Antibody Fv designs against a bacterial HMA domain-containing protein

Target sequence: MRKLLLIINLLLIFGCNGNIEKTKIEIPSAQCGMCAITIEGALNKIDGVKKVLVDMDALKVTVAYDGEKTDVKSFELAISNAGYQANETLSNAEVYKTLPGCCKLPEDR

Starting Fv: VH: EVQLVESGGGLVQPGGSLRLSCAASGFTFSRSIMTWVRQAPGKGLEWVSVIIDPDPTNYADSVKGRFTISRHNSKNTLFLQMNSLRAEDTAVYYCARAQSSFAMDVWGQGTTVTVSS VL: DIQMTQSPSSLSASVGDRVTITCRASQSIGDYLNWYQQKPGKAPKLLIFAADVLHTGAPSRFSGSGSGTDFTLTISSLQPEDFATYYCQQFSPGGPTTFGQGTKLEIK

Co-folded model of the target and the binder:
Amino acid sequence: MRKLLLIINLLLIFGCNGNIEKTKIEIPSAQCGMCAITIEGALNKIDGVKKVLVDMDALKVTVAYDGEKTDVKSFELAISNAGYQANETLSNAEVYKTLPGCCKLPEDR
Amino acid sequence: EVQLVESGGGLVQPGGSLRLSCAASGFTFSRSIMTWVRQAPGKGLEWVSVIIDPDPTNYADSVKGRFTISRHNSKNTLFLQMNSLRAEDTAVYYCARAQSSFAMDVWGQGTTVTVSS
Amino acid sequence: DIQMTQSPSSLSASVGDRVTITCRASQSIGDYLNWYQQKPGKAPKLLIFAADVLHTGAPSRFSGSGSGTDFTLTISSLQPEDFATYYCQQFSPGGPTTFGQGTKLEIK
């Protein structure tokens, strides 16, 4: 009985911490600091996203998230709909056209 | 490797002007958010300005209208034009690179500005 | 502007001690808070960003916690190289940022 109660208490402690996952998403079309702010903003709107870090040197974004609320495909879609490529997901072409010149690929400026 | 080097500090009279420069190397400067932070003698850190190329820029209220942040991406150089200087502008001025969370992960060693008659 | 108040302004501690420094924002800032360490005559170094994420290369004895208005920096076992001044920093995306006044950690 006491050993079972201790096991139950340990399980409750683990349950309180949640299930936080991390992923890195490539953002190869990002060109400037404004791109980083826009991508961070789009990801922070997603329920279950906990932390976002955009690395403009590596052209990657790290997302810490609750895997029970959201997933990597949701991040890729949000980045795409902000006008940027995310992994193999191409940017939404209509949104890309509306980006500032500094946020477009050099050949499109 | 990743390095920021400030220059242009010095002694100036109240009402005078100075232009600070920050030379960057070891990272893609044109993609970076850049900031200026100052520290008066014996005091804490005070944010001065940020540039999120191409825009927006922003300034602390204490310097707005007097200071101008700018950058020359092809020369990997950040600038702070300081006009109408006051005694309270006396500080060590740091340039810093910021991540999207405005966490300043790279700092220069600072350049000293002294505003005194 | 958001005001950041650190507590205590200074403290003395011994090597091996567990140290806690707090930072309070004048209004809710979510988890938009960073922590820095500065040694005399040196530029600040980033320790923790987004309230609780340890910066690459920062020692694992440093941890951050909090959200909203109350934030804590903890050093689990103080080392000789940890005697420094610590600053919190709030940020708003695209907006102004503010540092706390600092907490000086001295050897006892």

The site on this HMA domain-containing protein covered helical residues G33, M34, I37, E40, N44 and C102, a strand from K50 to V54, and nearby Q31, C32, M56, D57 and L59. Antibody residues are labelled heavy or light and numbered sequentially along each chain.

All structures and binding effects here are model predictions, and experiments might show something different. Each design was made from, and compared with, the baseline: the best design up to that point, initially the starting Fv.

The first design combined heavy R31G + heavy P56E + light P96R. Heavy R31 had lain against target Q31, M56 and L59 and hydrogen-bonded to the backbone of M56 and D57. Heavy P56 had touched target M34, while light P96 had no consistent partner. The design underperformed in silico and could not be placed reliably on the target. Losing the arginine's contacts or putting a charge beside methionine may have contributed.

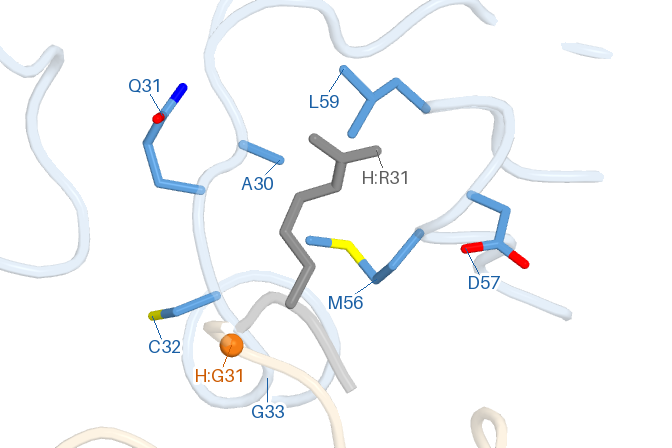
Heavy R31G is laid onto the earlier pose near target Q31, M56, D57 and L59, with the old side chain gray, the new one orange and the target blue. These views use one predicted model apiece and draw its polar contacts as dashes; a bond that most other predictions lack is treated as absent in the text.

In heavy I52M + P54L + S100K, the outgoing I52 had rested on target G33 and I37, P54 on target C102, and S100 on target A36 and V54, with a hydrogen bond to the V54 backbone. The modelled interface deteriorated sharply. No dependable pose emerged, and the loss could not be assigned to any single mutation.

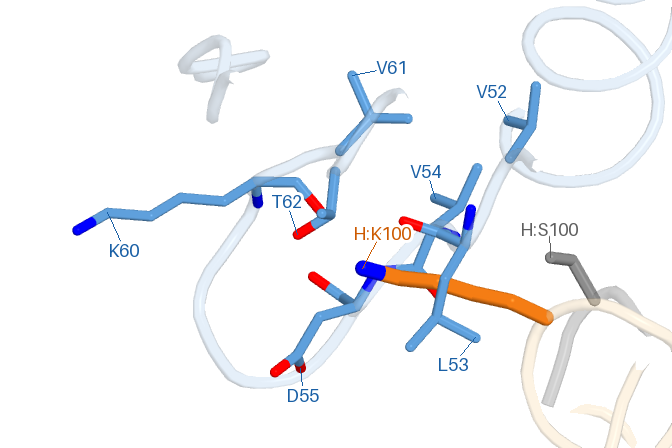
Heavy S100K is laid onto the earlier pose beside target V52 to D55.

Heavy R31H changed only the CDR-H1 arginine that reached target Q31, M56, D57 and L59. It was predicted to be neutral and was not kept. Histidine still touched target Q31 and M56 and formed hydrogen bonds with the backbone of Q31 and G33, which perhaps offset the arginine's lost bonds.

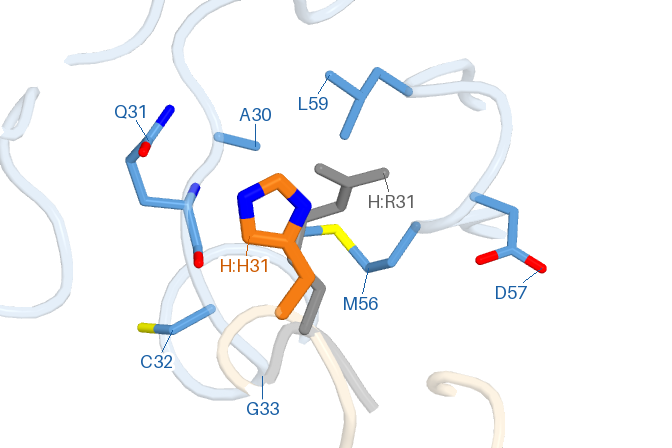
Heavy R31H is shown with target Q31, G33, M56 and D57.

Heavy S100Y replaced the small CDR-H3 residue beside target A36 and V54. The design came out far ahead in the prediction and became the baseline. Tyrosine lay along target L53, V54 and D55, with a backbone-to-backbone hydrogen bond to V54. Heavy Q99 traded its contact with target L53 for hydrogen bonds to D55 and the M56 backbone, and light Y32 gained one to target E40. The ring probably covered the exposed strand more fully than serine could.

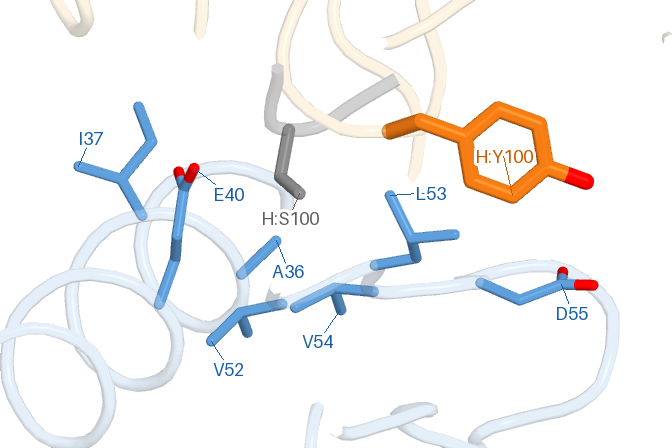
Heavy S100Y is shown with target A36, L53, V54 and D55.

Next came heavy T28I + D53S + S101Y. In the baseline, T28 had no lasting contact, D53 only grazed target C32 and C102, and S101 hydrogen-bonded to target E40. The modelled interaction got stronger, and all three mutations were carried forward. Heavy Y101 leaned on target E40, bonded to it through its own backbone, and hydrogen-bonded to N44 and the V52 backbone. Heavy I28 met target D57 through packing and a backbone hydrogen bond, while heavy S53 remained marginal. Light Y32 settled against target E40, although heavy R97 lost its salt bridge to target D57 and heavy Q99 lost its new bonds. Bridging helix and strand with tyrosine was a plausible source of the gain, but this design did not isolate it.

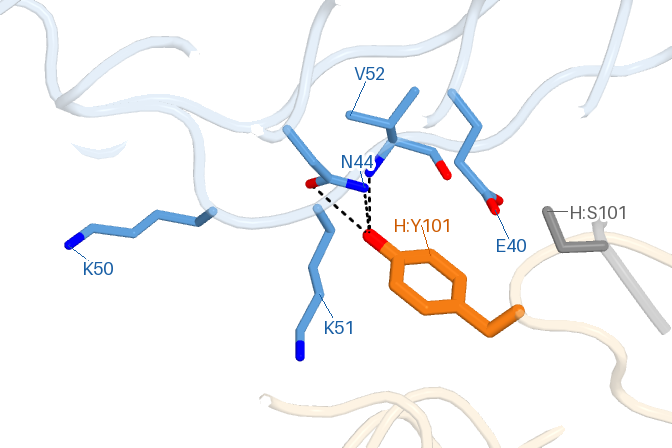
Heavy S101Y is shown with target E40, N44 and V52.

Heavy R31T + heavy Y101L + light F49L altered the arginine at target M56 and D57, the tyrosine at target E40 and N44, and a framework phenylalanine against target L53. This design fell far behind in the prediction, with no trustworthy pose. Leucine cannot form tyrosine's side-chain hydrogen bonds, though the other mutations may also have mattered.

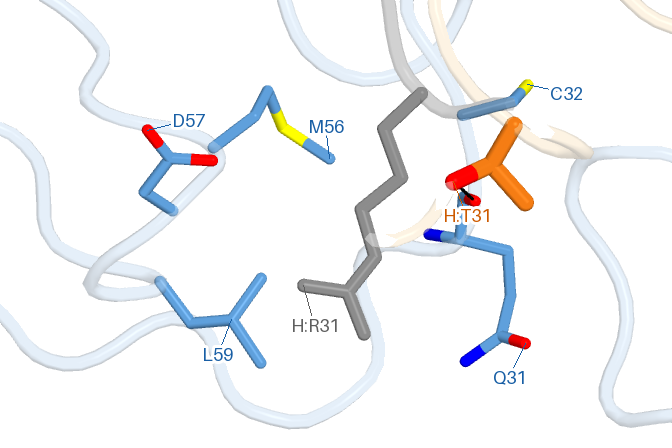
Heavy R31T is shown near target Q31, M56, D57 and L59.

Heavy Y101K swapped just the tyrosine that linked target E40, N44 and V52. It was predicted to be strongly deleterious. Lysine formed a salt bridge with target E40 but lacked the bonds to N44 and V52. The pose shifted, bringing heavy Y100 onto target E40 and taking heavy I28 off target D57. A charge pair apparently could not replace the ring and its wider reach.

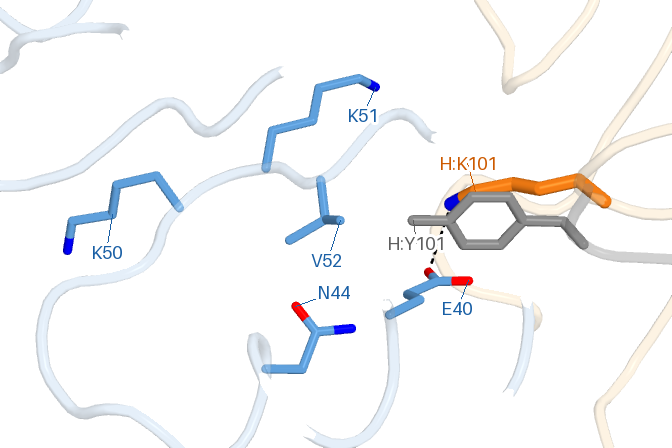
Heavy Y101K is shown with target E40, N44 and V52.

Heavy Y101R put arginine in place of the same bridging tyrosine. It underperformed badly in silico. Arginine also paired with target E40, while light Y32 lost its hydrogen bonds to target E40 and N44. Together, the two substitutions suggested that tyrosine's shape and hydrogen bonding mattered more here than complementary charge.

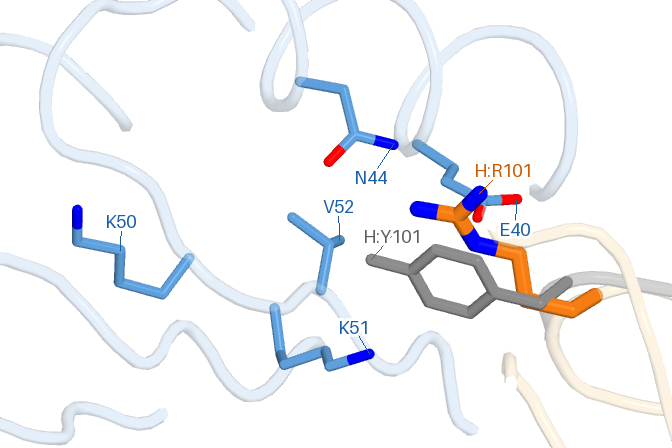
Heavy Y101R is shown with target E40, N44 and V52.

Heavy I33L + heavy S53W + light V53W changed residues that had, respectively, touched target G33 and I37, brushed C32 and C102, and rested on K51. The modelled interaction got much weaker. Heavy W53 reached target C102, and light W53 touched target K51, L53 and A64. However, heavy L33 and I52 both lost target I37, and light Y32 lost target E40. The added bulk or the altered branching may have unseated the antibody from the helix.

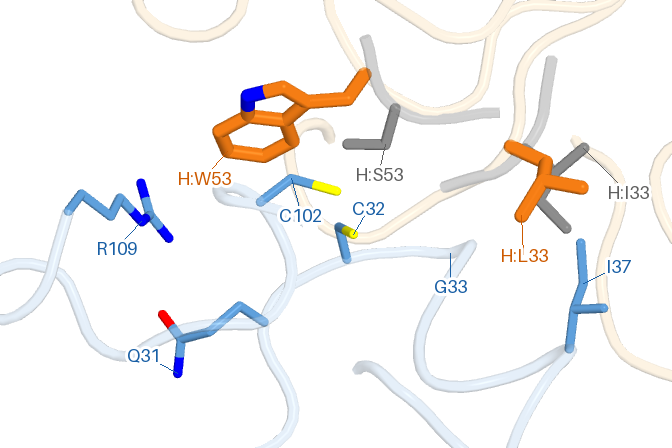
Heavy S53W and I33L are shown with target C32, G33, I37 and C102.

Heavy F27Y added a hydroxyl to a ring that only skimmed target D57. The modelled interface was essentially unchanged, and the baseline stayed. Tyrosine remained just as peripheral, so its hydroxyl presumably had little to engage.

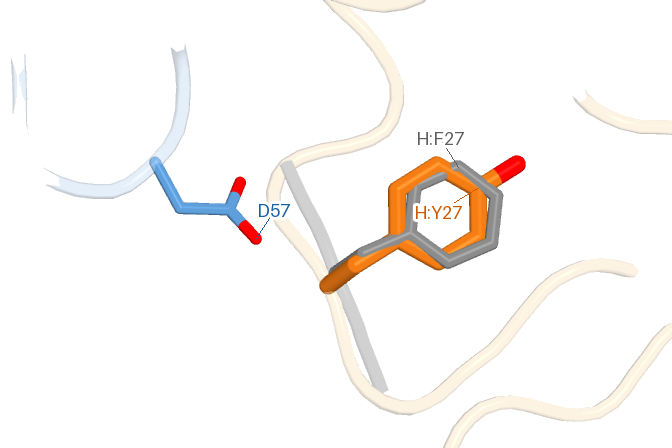
Heavy F27Y is shown with target D57.

Heavy P56I replaced the CDR-H2 proline lying against target M34. It outperformed the baseline in silico and took its place. Isoleucine touched the same methionine, so the contacts alone did not explain the gain. A better hydrophobic fit or a less constrained loop were possible reasons.

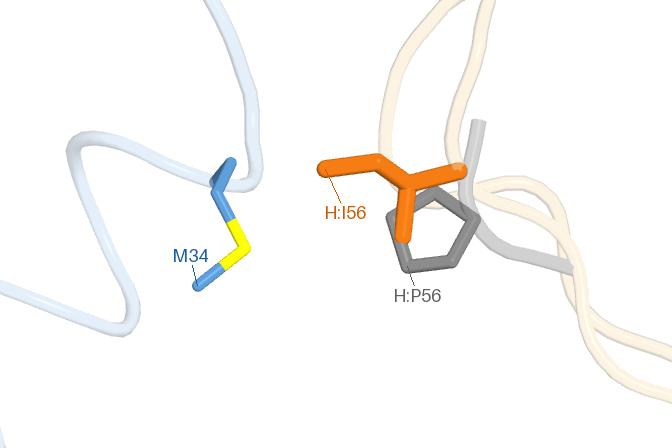
Heavy P56I is shown with target M34.

Heavy S53Y + light D31E + light Y32Q followed. Heavy S53 now sat against target C32 and C102, light D31 formed a salt bridge with target K51, and light Y32 lay on target E40 and hydrogen-bonded to E40 and N44. The design came out behind in the prediction. Heavy Y53 and light E31 kept their predecessors' partners, but light Q32 held no regular contact, making it the likeliest cause.

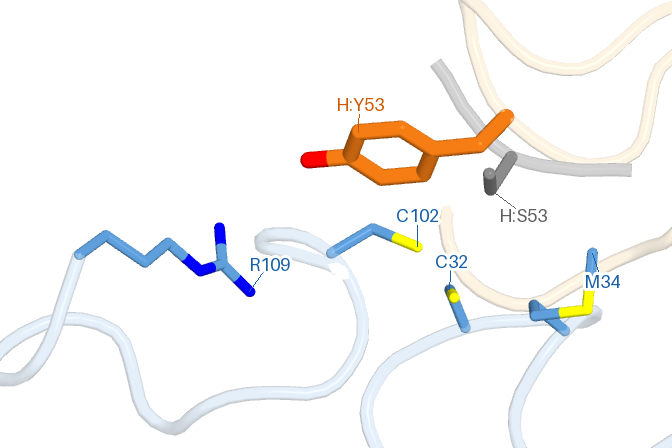
Heavy S53Y is shown with target C32, M34 and C102.

Light Y32N changed only the tyrosine facing target E40 and N44. The modelled interface deteriorated. Asparagine, like glutamine, found no stable partner. Both amides can form hydrogen bonds, but they probably lacked the ring's reach and packing surface.

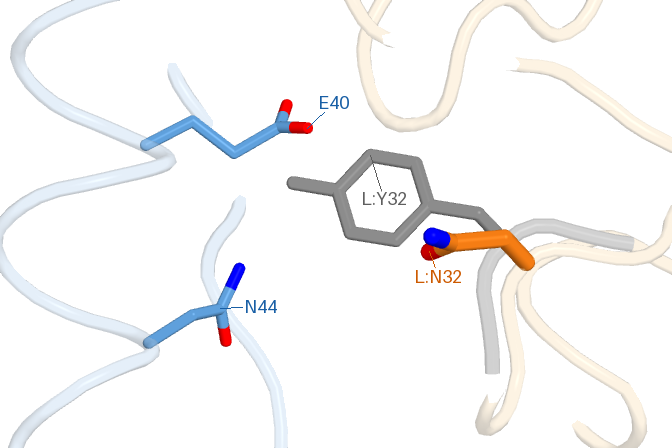
Light Y32N is shown with target E40 and N44.

Heavy I52R replaced the isoleucine nestled among target G33, M34 and I37. The mutation was predicted to be highly deleterious, and the complex could no longer be modelled with confidence. A long, charged side chain probably fitted poorly against this nonpolar patch.

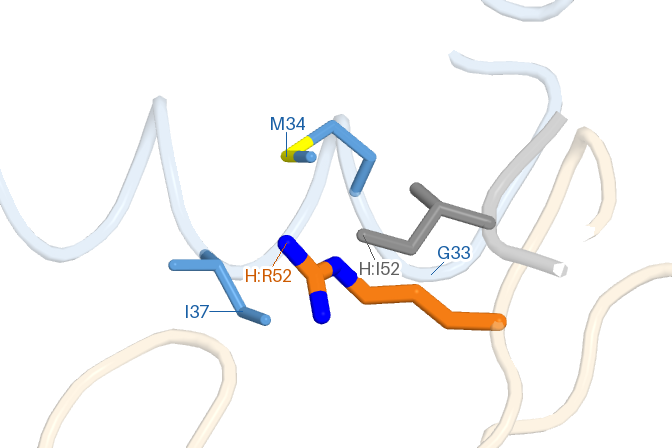
Heavy I52R is shown near target G33, M34 and I37.

In heavy I28K + heavy Y100N + light D31N, the old residues had engaged target D57, L53 and K51, respectively. The modelled interaction got weaker. Heavy K28 touched target D57 without a salt bridge or the former backbone bond. Heavy N100 kept target L53 and bonded to the V54 backbone, while light N31 exchanged the K51 salt bridge for a hydrogen bond to the target K50 backbone. Heavy R31 also lost its contacts with target D57 and L59. Losing the ring or the charge pair could each have contributed.

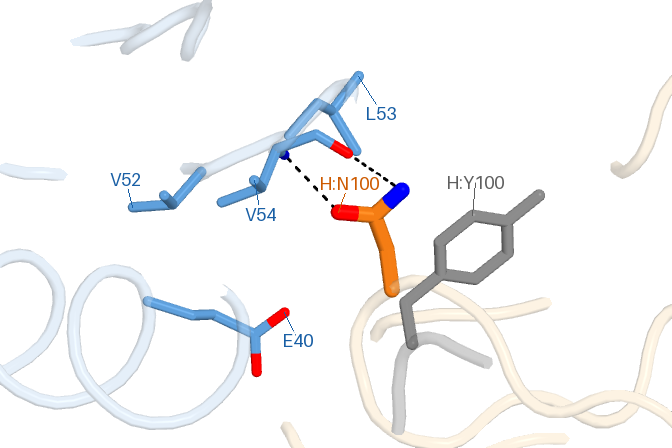
Heavy Y100N is shown with target L53 and V54.

The best design overall carried heavy T28I + D53S + P56I + S100Y + S101Y, with the light chain unchanged. It far outperformed the starting Fv in silico, and its interface was predicted with confidence.

Final Fv: VH: EVQLVESGGGLVQPGGSLRLSCAASGFIFSRSIMTWVRQAPGKGLEWVSVIISPDITNYADSVKGRFTISRHNSKNTLFLQMNSLRAEDTAVYYCARAQYYFAMDVWGQGTTVTVSS VL: DIQMTQSPSSLSASVGDRVTITCRASQSIGDYLNWYQQKPGKAPKLLIFAADVLHTGAPSRFSGSGSGTDFTLTISSLQPEDFATYYCQQFSPGGPTTFGQGTKLEIK

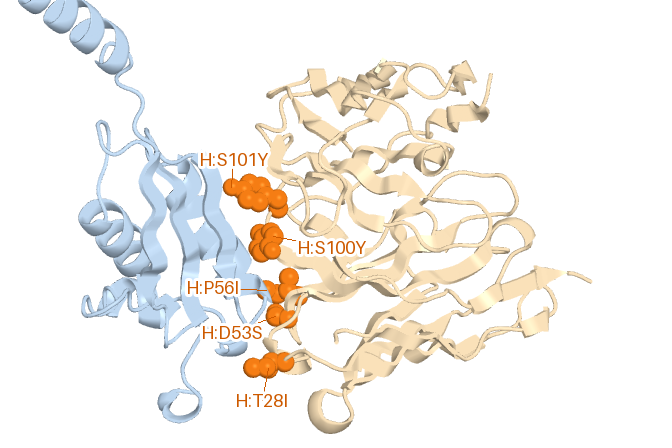
The whole final complex is shown with the target pale blue, the antibody pale orange and the side chains that differ from the start as orange spheres.

The predictions favored tyrosines at the heart of the interface: heavy Y100 over target L53, heavy Y101 spanning target E40, N44 and V52, and light Y32 beside target E40 and N44. They favored branched hydrophobic residues on the target G33, M34 and I37 patch, with evidence from single mutations at heavy 52 and 56 and weaker support at heavy 33. Acidic light D31 and D52 paired with target K51, although neither was tested alone. Heavy 31 accepted arginine or histidine, and heavy 27 phenylalanine or tyrosine. The changes to avoid, according to the predictions, were a positive residue at heavy 101 despite the nearby glutamate, arginine at heavy 52, and a small amide at light 32. Tryptophan or tyrosine at heavy 53 appeared only in combinations that did worse, so the case against bulk there remained tentative.